Student: What makes a minibinder better against this pentapeptide repeat-containing protein from a Poribacteria bacterium?

The target sequence is MEVNGYAIEPGSNLFAANLSSAELSNAPLRSAILRSASLQGATLEGATLCAADMRQAILTDASFEKAHLAGANMSSSFLYRANLTEADLRDVLLGEAELGEAVLRRADLRGADMRDAKLEGAVLTGATLEDARLEGAVYTDGTQFPIGFDPSQAGMVHA

The starting binder, 64 residues long, is NIKLRRAKKMRKIADDETEEKLEEIEENDDDDEEEREKQLEKLVEMAKNYAKYAIELVKEALKE

The predicted pose of the binder on its target:
Amino acid sequence: MEVNGYAIEPGSNLFAANLSSAELSNAPLRSAILRSASLQGATLEGATLCAADMRQAILTDASFEKAHLAGANMSSSFLYRANLTEADLRDVLLGEAELGEAVLRRADLRGADMRDAKLEGAVLTGATLEDARLEGAVYTDGTQFPIGFDPSQAGMVHA
Amino acid sequence: NIKLRRAKKMRKIADDETEEKLEEIEENDDDDEEEREKQLEKLVEMAKNYAKYAIELVKEALKE
């Protein structure tokens, strides 16, 4: 698979790649290196991104609906308005990620490291947050949590 | 302003990555000019990615 001149395969080195608006549904990107890449507005529905290195990537407005992101490193990435509905995010690293207005409806975040993530206005209704680490993460009155979740007890900071 | 905070973060990441990559290019000063040029092109693409997004954020912040 090749998109915008880039090889799309497990382990691909896509550092700083310009994949803005790319059509990557079901793409095989397990363990790919996507550090500092732009995926702004890309479609990655159902893509396999397990253990991918996505640190500092620009993921604004991208769709990861039902994507497989278990164990991916998304630390310090920019996920403003990203769609992560029903994504598998088990054990994902999201430390310091910018998740403003991101949609994580019914996402599986078990064991995710979300310390210091910015969740202003994010939608986590129906998400599974068992064993997720949220200390220092920021929320607002607009942030929507699963029923019964208490952000204060999770160590989150109200902005 | 949240959008300005994000723009500042993009700028800092771009600065730090540029410095790190330039150091890597200097440390790999073997005579492979083609590989050095390829590494510099990737650094330019990284800078373009961050600049585009940061400019969009600043423009949105000014409309508030």

Tutor: The site lies in the target's loops. It includes aromatic Phe15, Phe78 and Tyr80, aliphatic Ile58, polar Ser36, Gln56 and Thr60, and charged Arg35 and Glu98. Every structure and outcome here comes from computation, not from an assay. Each variant is compared with the parent, the best design so far.

Student: What does E56L do in the binder's second helix?

Tutor: It is predicted to be neutral. Leucine replaces a negative charge with a hydrophobic group, but neither version docks convincingly, so there are no contacts to compare.

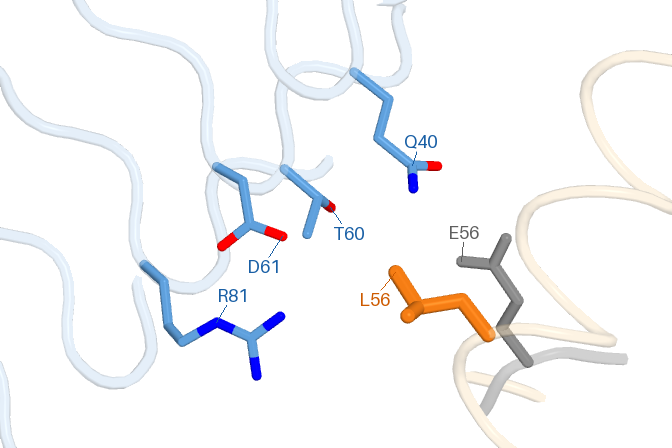
E56L, with the old side chain gray, the new one orange, and target Gln40, Thr60, Asp61 and Arg81 blue. Each close-up shows one of several predicted models, with close polar atoms joined by dashes; the text follows the consensus of the predictions, so the two can differ.

Student: And K9R, in the first helix?

Tutor: It ranks about the same. The positive charge is preserved, and the binder's placement remains uncertain.

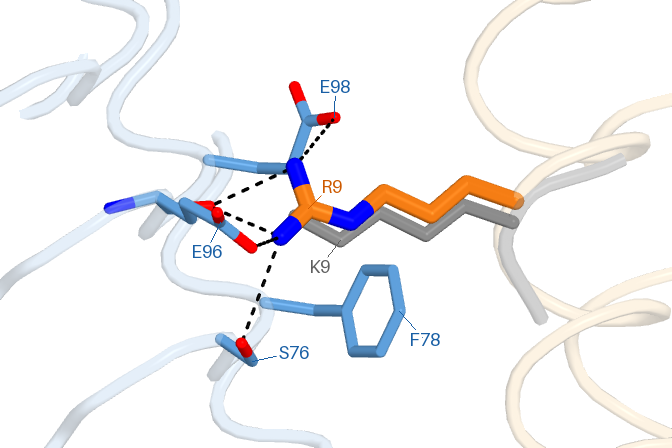
K9R with target Ser76, Phe78, Glu96 and Glu98.

Student: How about E45D with E56K, both in the second helix?

Tutor: The pair is predicted to be harmless. Shortening one acid and reversing the other's charge still gives no reliable binding mode, so the starting design remains the parent.

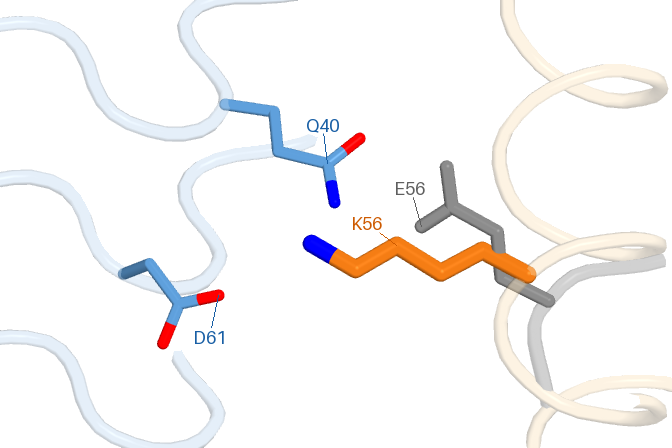
E56K with target Gln40 and Asp61.

Student: What about Y50N in the same helix?

Tutor: It ranks worse. A large aromatic ring gives way to a small amide, but with neither design reliably placed, contacts cannot explain the drop.

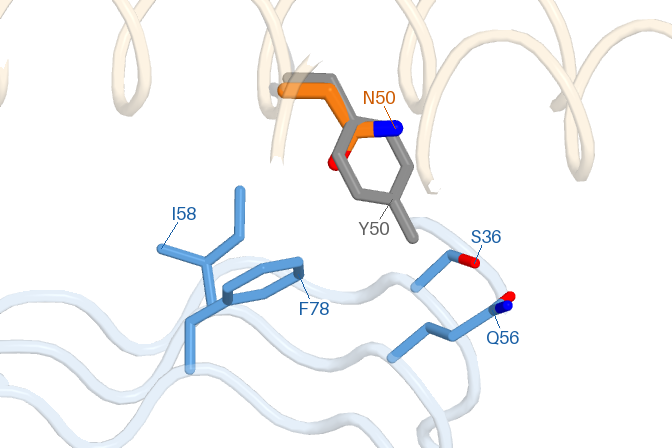
Y50N with target Ser36, Gln56, Ile58 and Phe78.

Student: Suppose K3L in the first helix is combined with K42Q in the second?

Tutor: That comes out ahead in the prediction and becomes the parent. The binder now has a credible placement, with its Gln42 resting against target Phe15, while its Leu3 finds no consistent partner. Shedding two positive charges may help, but the mutations arrive together, so neither can take the credit.

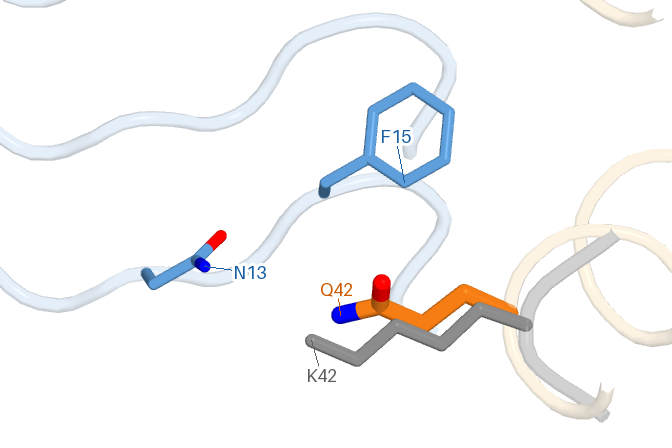
K42Q with target Asn13 and Phe15.

Student: What happens with E17D in the first helix?

Tutor: It is predicted to be deleterious. Binder Glu17 forms a salt bridge with target Arg35 and leans on target Gln56; with aspartate, the docking becomes uncertain. The charge is unchanged, so shorter reach or poorer helix propensity could be responsible.

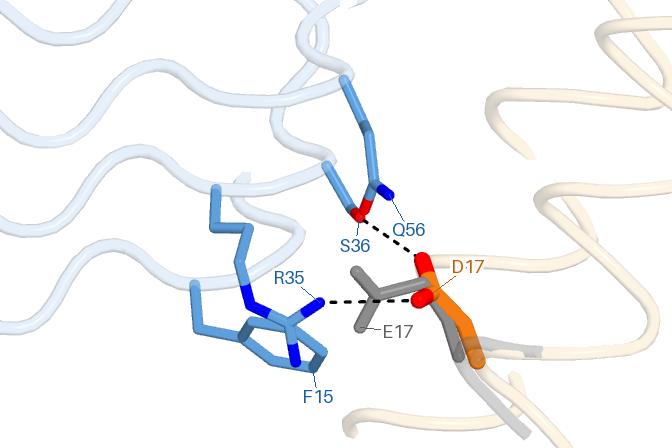
E17D with target Phe15, Arg35, Ser36 and Gln56.

Student: And Y50Q together with E56T?

Tutor: This variant is predicted to bind more weakly. Binder Tyr50 sits against target Ser36 and Ile58, hydrogen bonding to Ser36 and the backbone of target Gln56. Binder Glu56 hydrogen bonds to target Gln40. With both replaced, no dependable placement survives, and either loss could contribute.

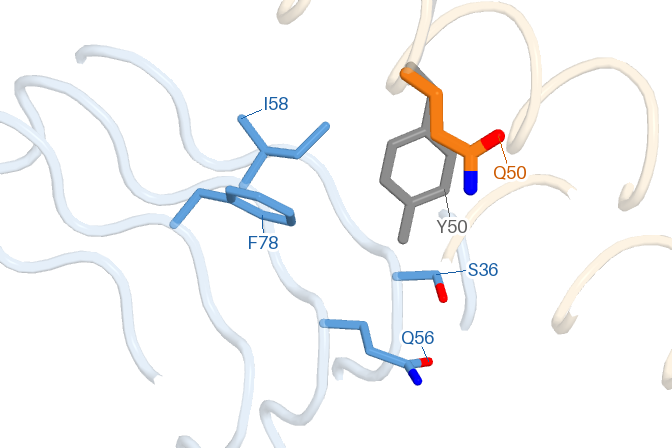
Y50Q with target Ser36, Gln56, Ile58 and Phe78.

Student: How does L40M fare in the second helix?

Tutor: It is neutral in the prediction. Neither hydrophobic side chain consistently reaches the target. Binder Arg6 gains packing against target Glu98, but the parent stays.

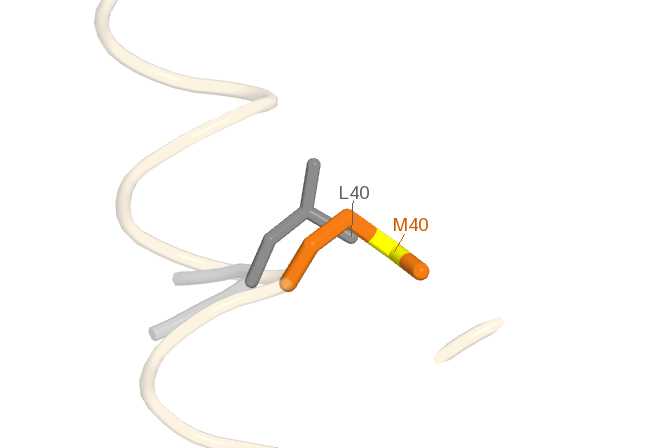
L40M, with no target residue close enough to draw.

Student: What does Y50P do?

Tutor: It ranks far worse. The tyrosine's packing and hydrogen bonds to the target are gone, and the complex is no longer well defined. Proline also lacks the backbone NH that a helix needs, which probably compounds the loss of the ring.

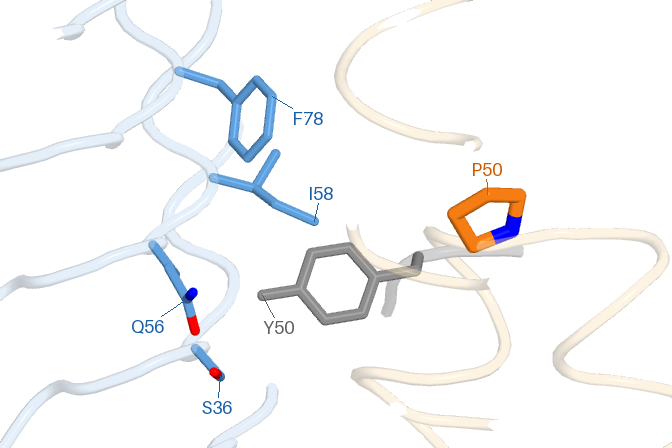
Y50P with target Ser36, Gln56, Ile58 and Phe78.

Student: And E20H, in the first helix?

Tutor: The prediction shows no real change. Neither glutamate nor histidine keeps a partner on the target, which probably explains the tolerance.

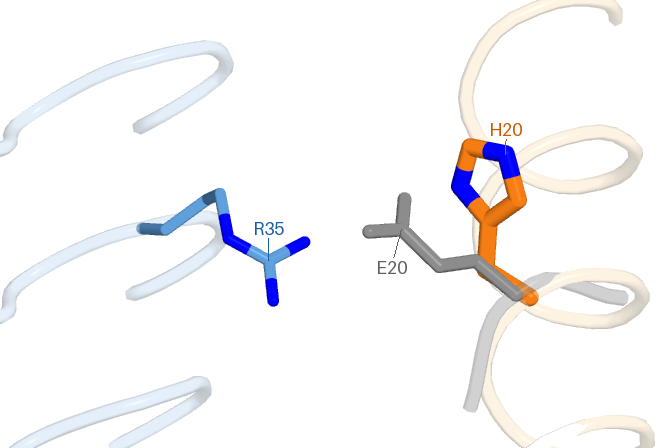
E20H with target Arg35.

Student: What about M46F in the second helix?

Tutor: It is predicted to be harmful. Binder Met46 lies against target Ser36, whereas the phenylalanine version has no trustworthy placement. A rigid ring may not fit where a flexible chain can.

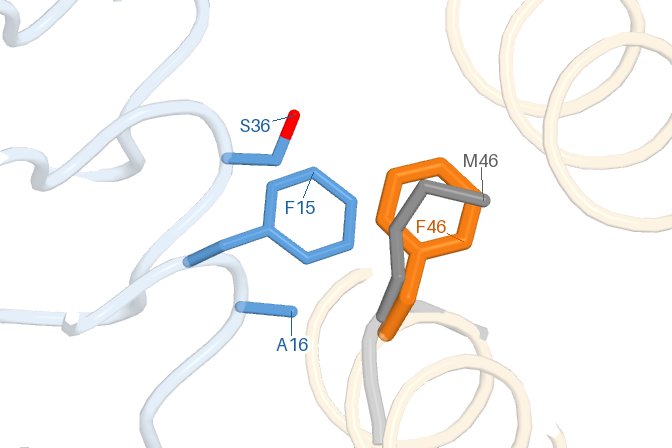
M46F with target Phe15, Ala16 and Ser36.

Student: How do R6L and E17N do together in the first helix?

Tutor: They rank far better, and both carry forward. Binder Arg6 packs against target Tyr80 and forms a salt bridge with target Glu98; Leu6 instead nestles against Phe78, Tyr80 and Glu98. Binder Asn17 gives up the glutamate's salt bridge to target Arg35 and hydrogen bonds to target Gln56.

Elsewhere, binder Ile2 and Met10 gain contact with target Tyr80 and Ile58, respectively. Binder Lys21 leaves target Phe15, Met46 leaves target Ser36, and Tyr53 loses its hydrogen bond to target Thr60. Leucine plausibly suits the aromatic patch, though its effect cannot be separated from the asparagine's.

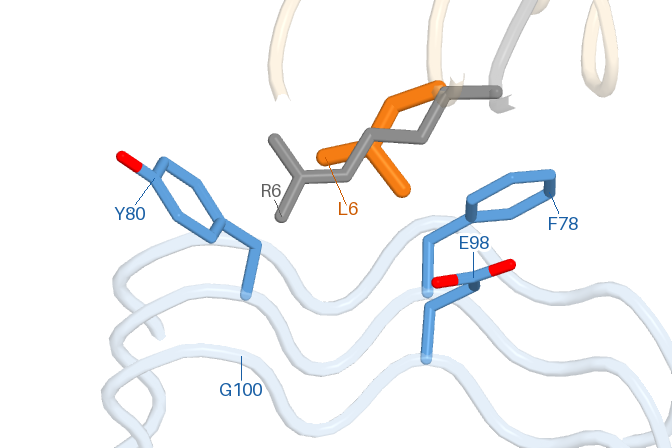
R6L with target Phe78, Tyr80, Glu98 and Gly100.

Student: What about K9A with E45Q?

Tutor: The pair comes out behind in the prediction. Binder Lys9 packs against target Phe78 and Glu98, forms a salt bridge with Glu98, and hydrogen bonds to the backbone of target Glu96. Alanine keeps only the Phe78 contact. Binder Glu45 grazes target Ala16, and Gln45 also brushes target Asn18, while binder Met46 regains target Ser36. Losing the lysine seems the likelier cause, although it is not isolated.

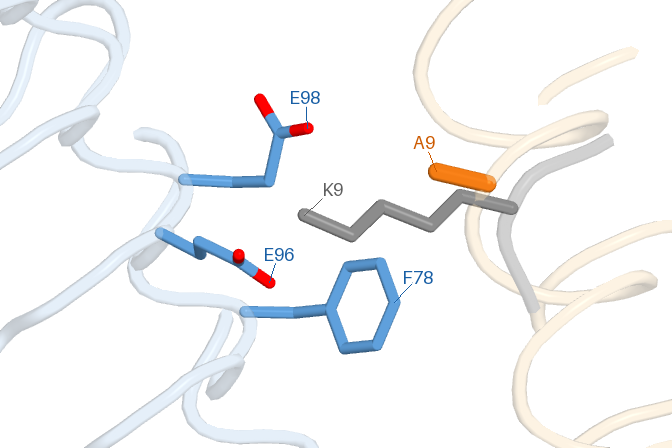
K9A with target Phe78, Glu96 and Glu98.

Student: And Q42F?

Tutor: It ranks worse. Both glutamine and phenylalanine lie against target Phe15, so the contacts leave this unexplained. Offering one ring to another does not guarantee a gain.

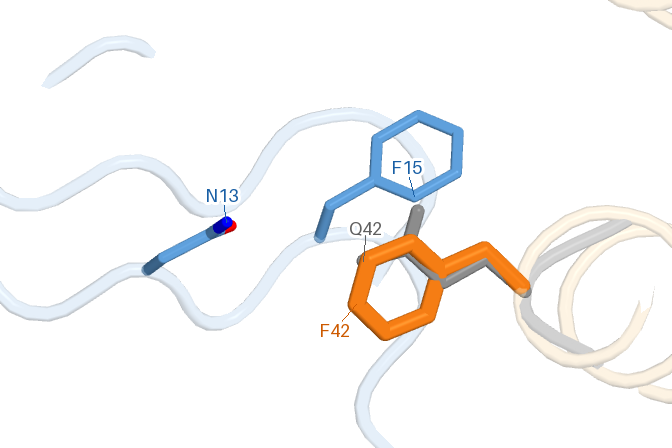
Q42F with target Asn13 and Phe15.

Student: What does M10A do in the first helix?

Tutor: It is predicted to be strongly beneficial and gives the new parent. Binder Met10 touches target Ile58 and Phe78, while alanine touches only Phe78. However, binder Tyr53 recovers its hydrogen bond to target Thr60 and gains packing on Phe78. The smaller, helix-friendly residue may leave room for that tyrosine to settle.

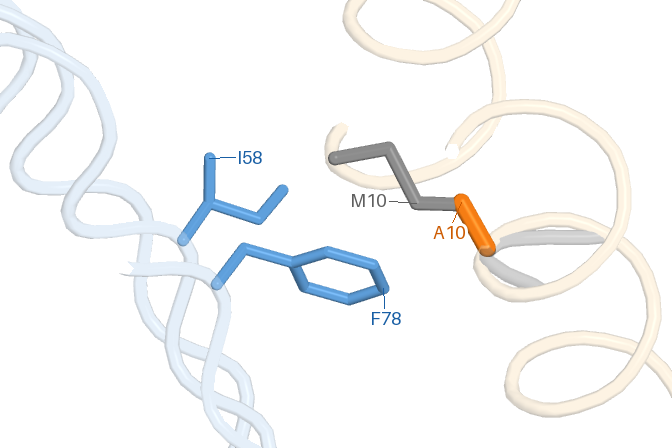
M10A with target Ile58 and Phe78.

Student: How about I13S, in the first helix, with Y50H?

Tutor: That variant falls far behind in the prediction. Binder Ile13 rests on target Gln56 and Phe78, which serine only skims. Binder His50 retains the tyrosine's packing on target Ser36 and Ile58 and its bond to the Gln56 backbone, but loses the Ser36 hydrogen bond and the Phe78 contact. Binder Leu6 also leaves Phe78, while Ile2 reaches target Glu120. Uncovering Phe78 may be the shared cost.

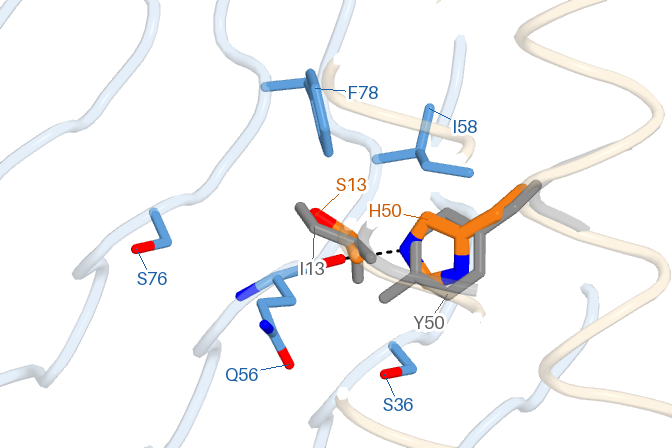
Y50H and I13S with target Ser36, Gln56, Ile58, Ser76 and Phe78.

Student: And N49F with Y50H?

Tutor: Much weaker binding is predicted. Binder Asn49 hydrogen bonds to the backbone of target Ala16 and Ser36 and touches target Ser38. Phenylalanine packs against target Ala16, Ala17, Asn18 and Ser38, but its ring cannot make those bonds. Binder His50 keeps Phe78 here, yet again lacks the Ser36 hydrogen bond. Binder Ile2 and Arg5 gain target Glu120 and Lys118, respectively. The extra packing apparently cannot replace the polar contacts, though the two mutations' shares are unknown.

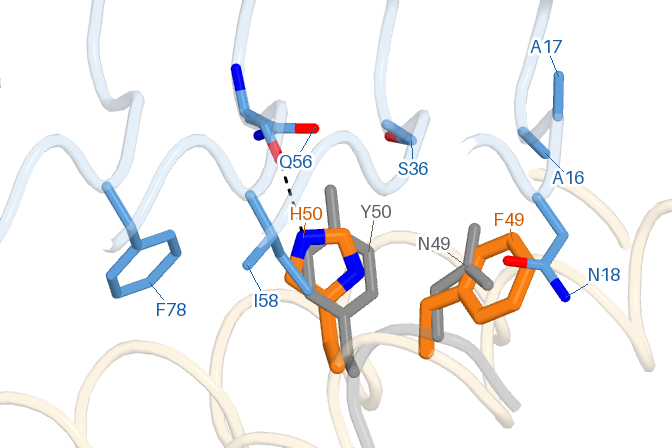
N49F and Y50H with target Ala16, Ala17, Asn18, Ser36, Gln56, Ile58 and Phe78.

Student: What about R11L in the first helix?

Tutor: It is predicted to be neutral, and the parent stays. Neither arginine nor leucine engages the target consistently, so this position probably contributes little to the interface.

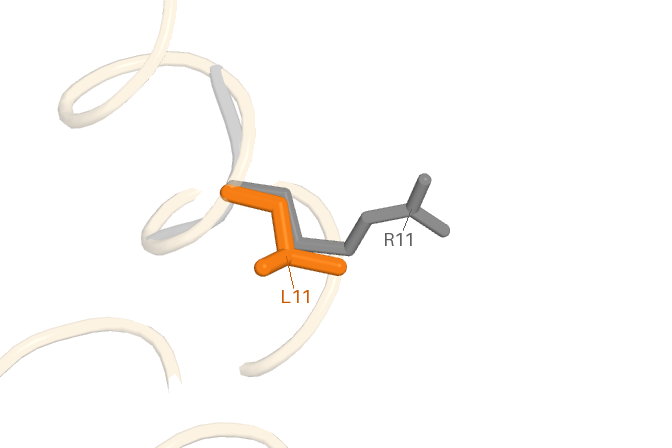
R11L, with no target residue near enough to show.

Student: Which design is best overall?

Tutor: The one carrying K3L, R6L, M10A, E17N and K42Q. It ranks far better than the start and has a confidently predicted interface.

Its sequence is NILLRLAKKARKIADDNTEEKLEEIEENDDDDEEEREKQLEQLVEMAKNYAKYAIELVKEALKE

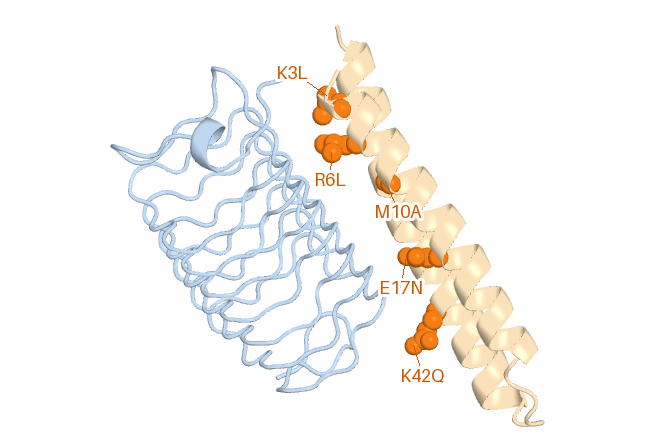
The final complex, with the target pale blue, the binder pale orange, and side chains that differ from the start as orange spheres.

Student: So what does this target want from a binder?

Tutor: The predictions favor hydrophobic cover for its aromatic patch. In the binder's first helix, Ile2, Leu3 and Leu6 meet target Tyr80, while Leu6, a small Ala10 and Ile13 meet target Phe78. Beside them, positive Arg5 and Lys9 pair with target Glu98, Arg5 also pairs with target Glu120, and the amide of Asn17 bonds to target Gln56.

In the second helix, the predictions favor side chains that both pack and hydrogen bond. Binder Tyr50 and Tyr53 cover target Ile58 and Phe78 while bonding to target Ser36 and Thr60, respectively, and binder Asn49 grips the target's backbone. Binder Gln42 and Met46 rest on target Phe15, and binder Glu56 and Glu60 reach target Gln40 and Arg81, respectively.

They disfavor replacing binder Tyr50, especially with proline, as well as phenylalanine at 42 or 46, methionine at 10 and aspartate at 17. Alanine at 9, serine at 13 and phenylalanine at 49 also look risky, although each appears only alongside another mutation.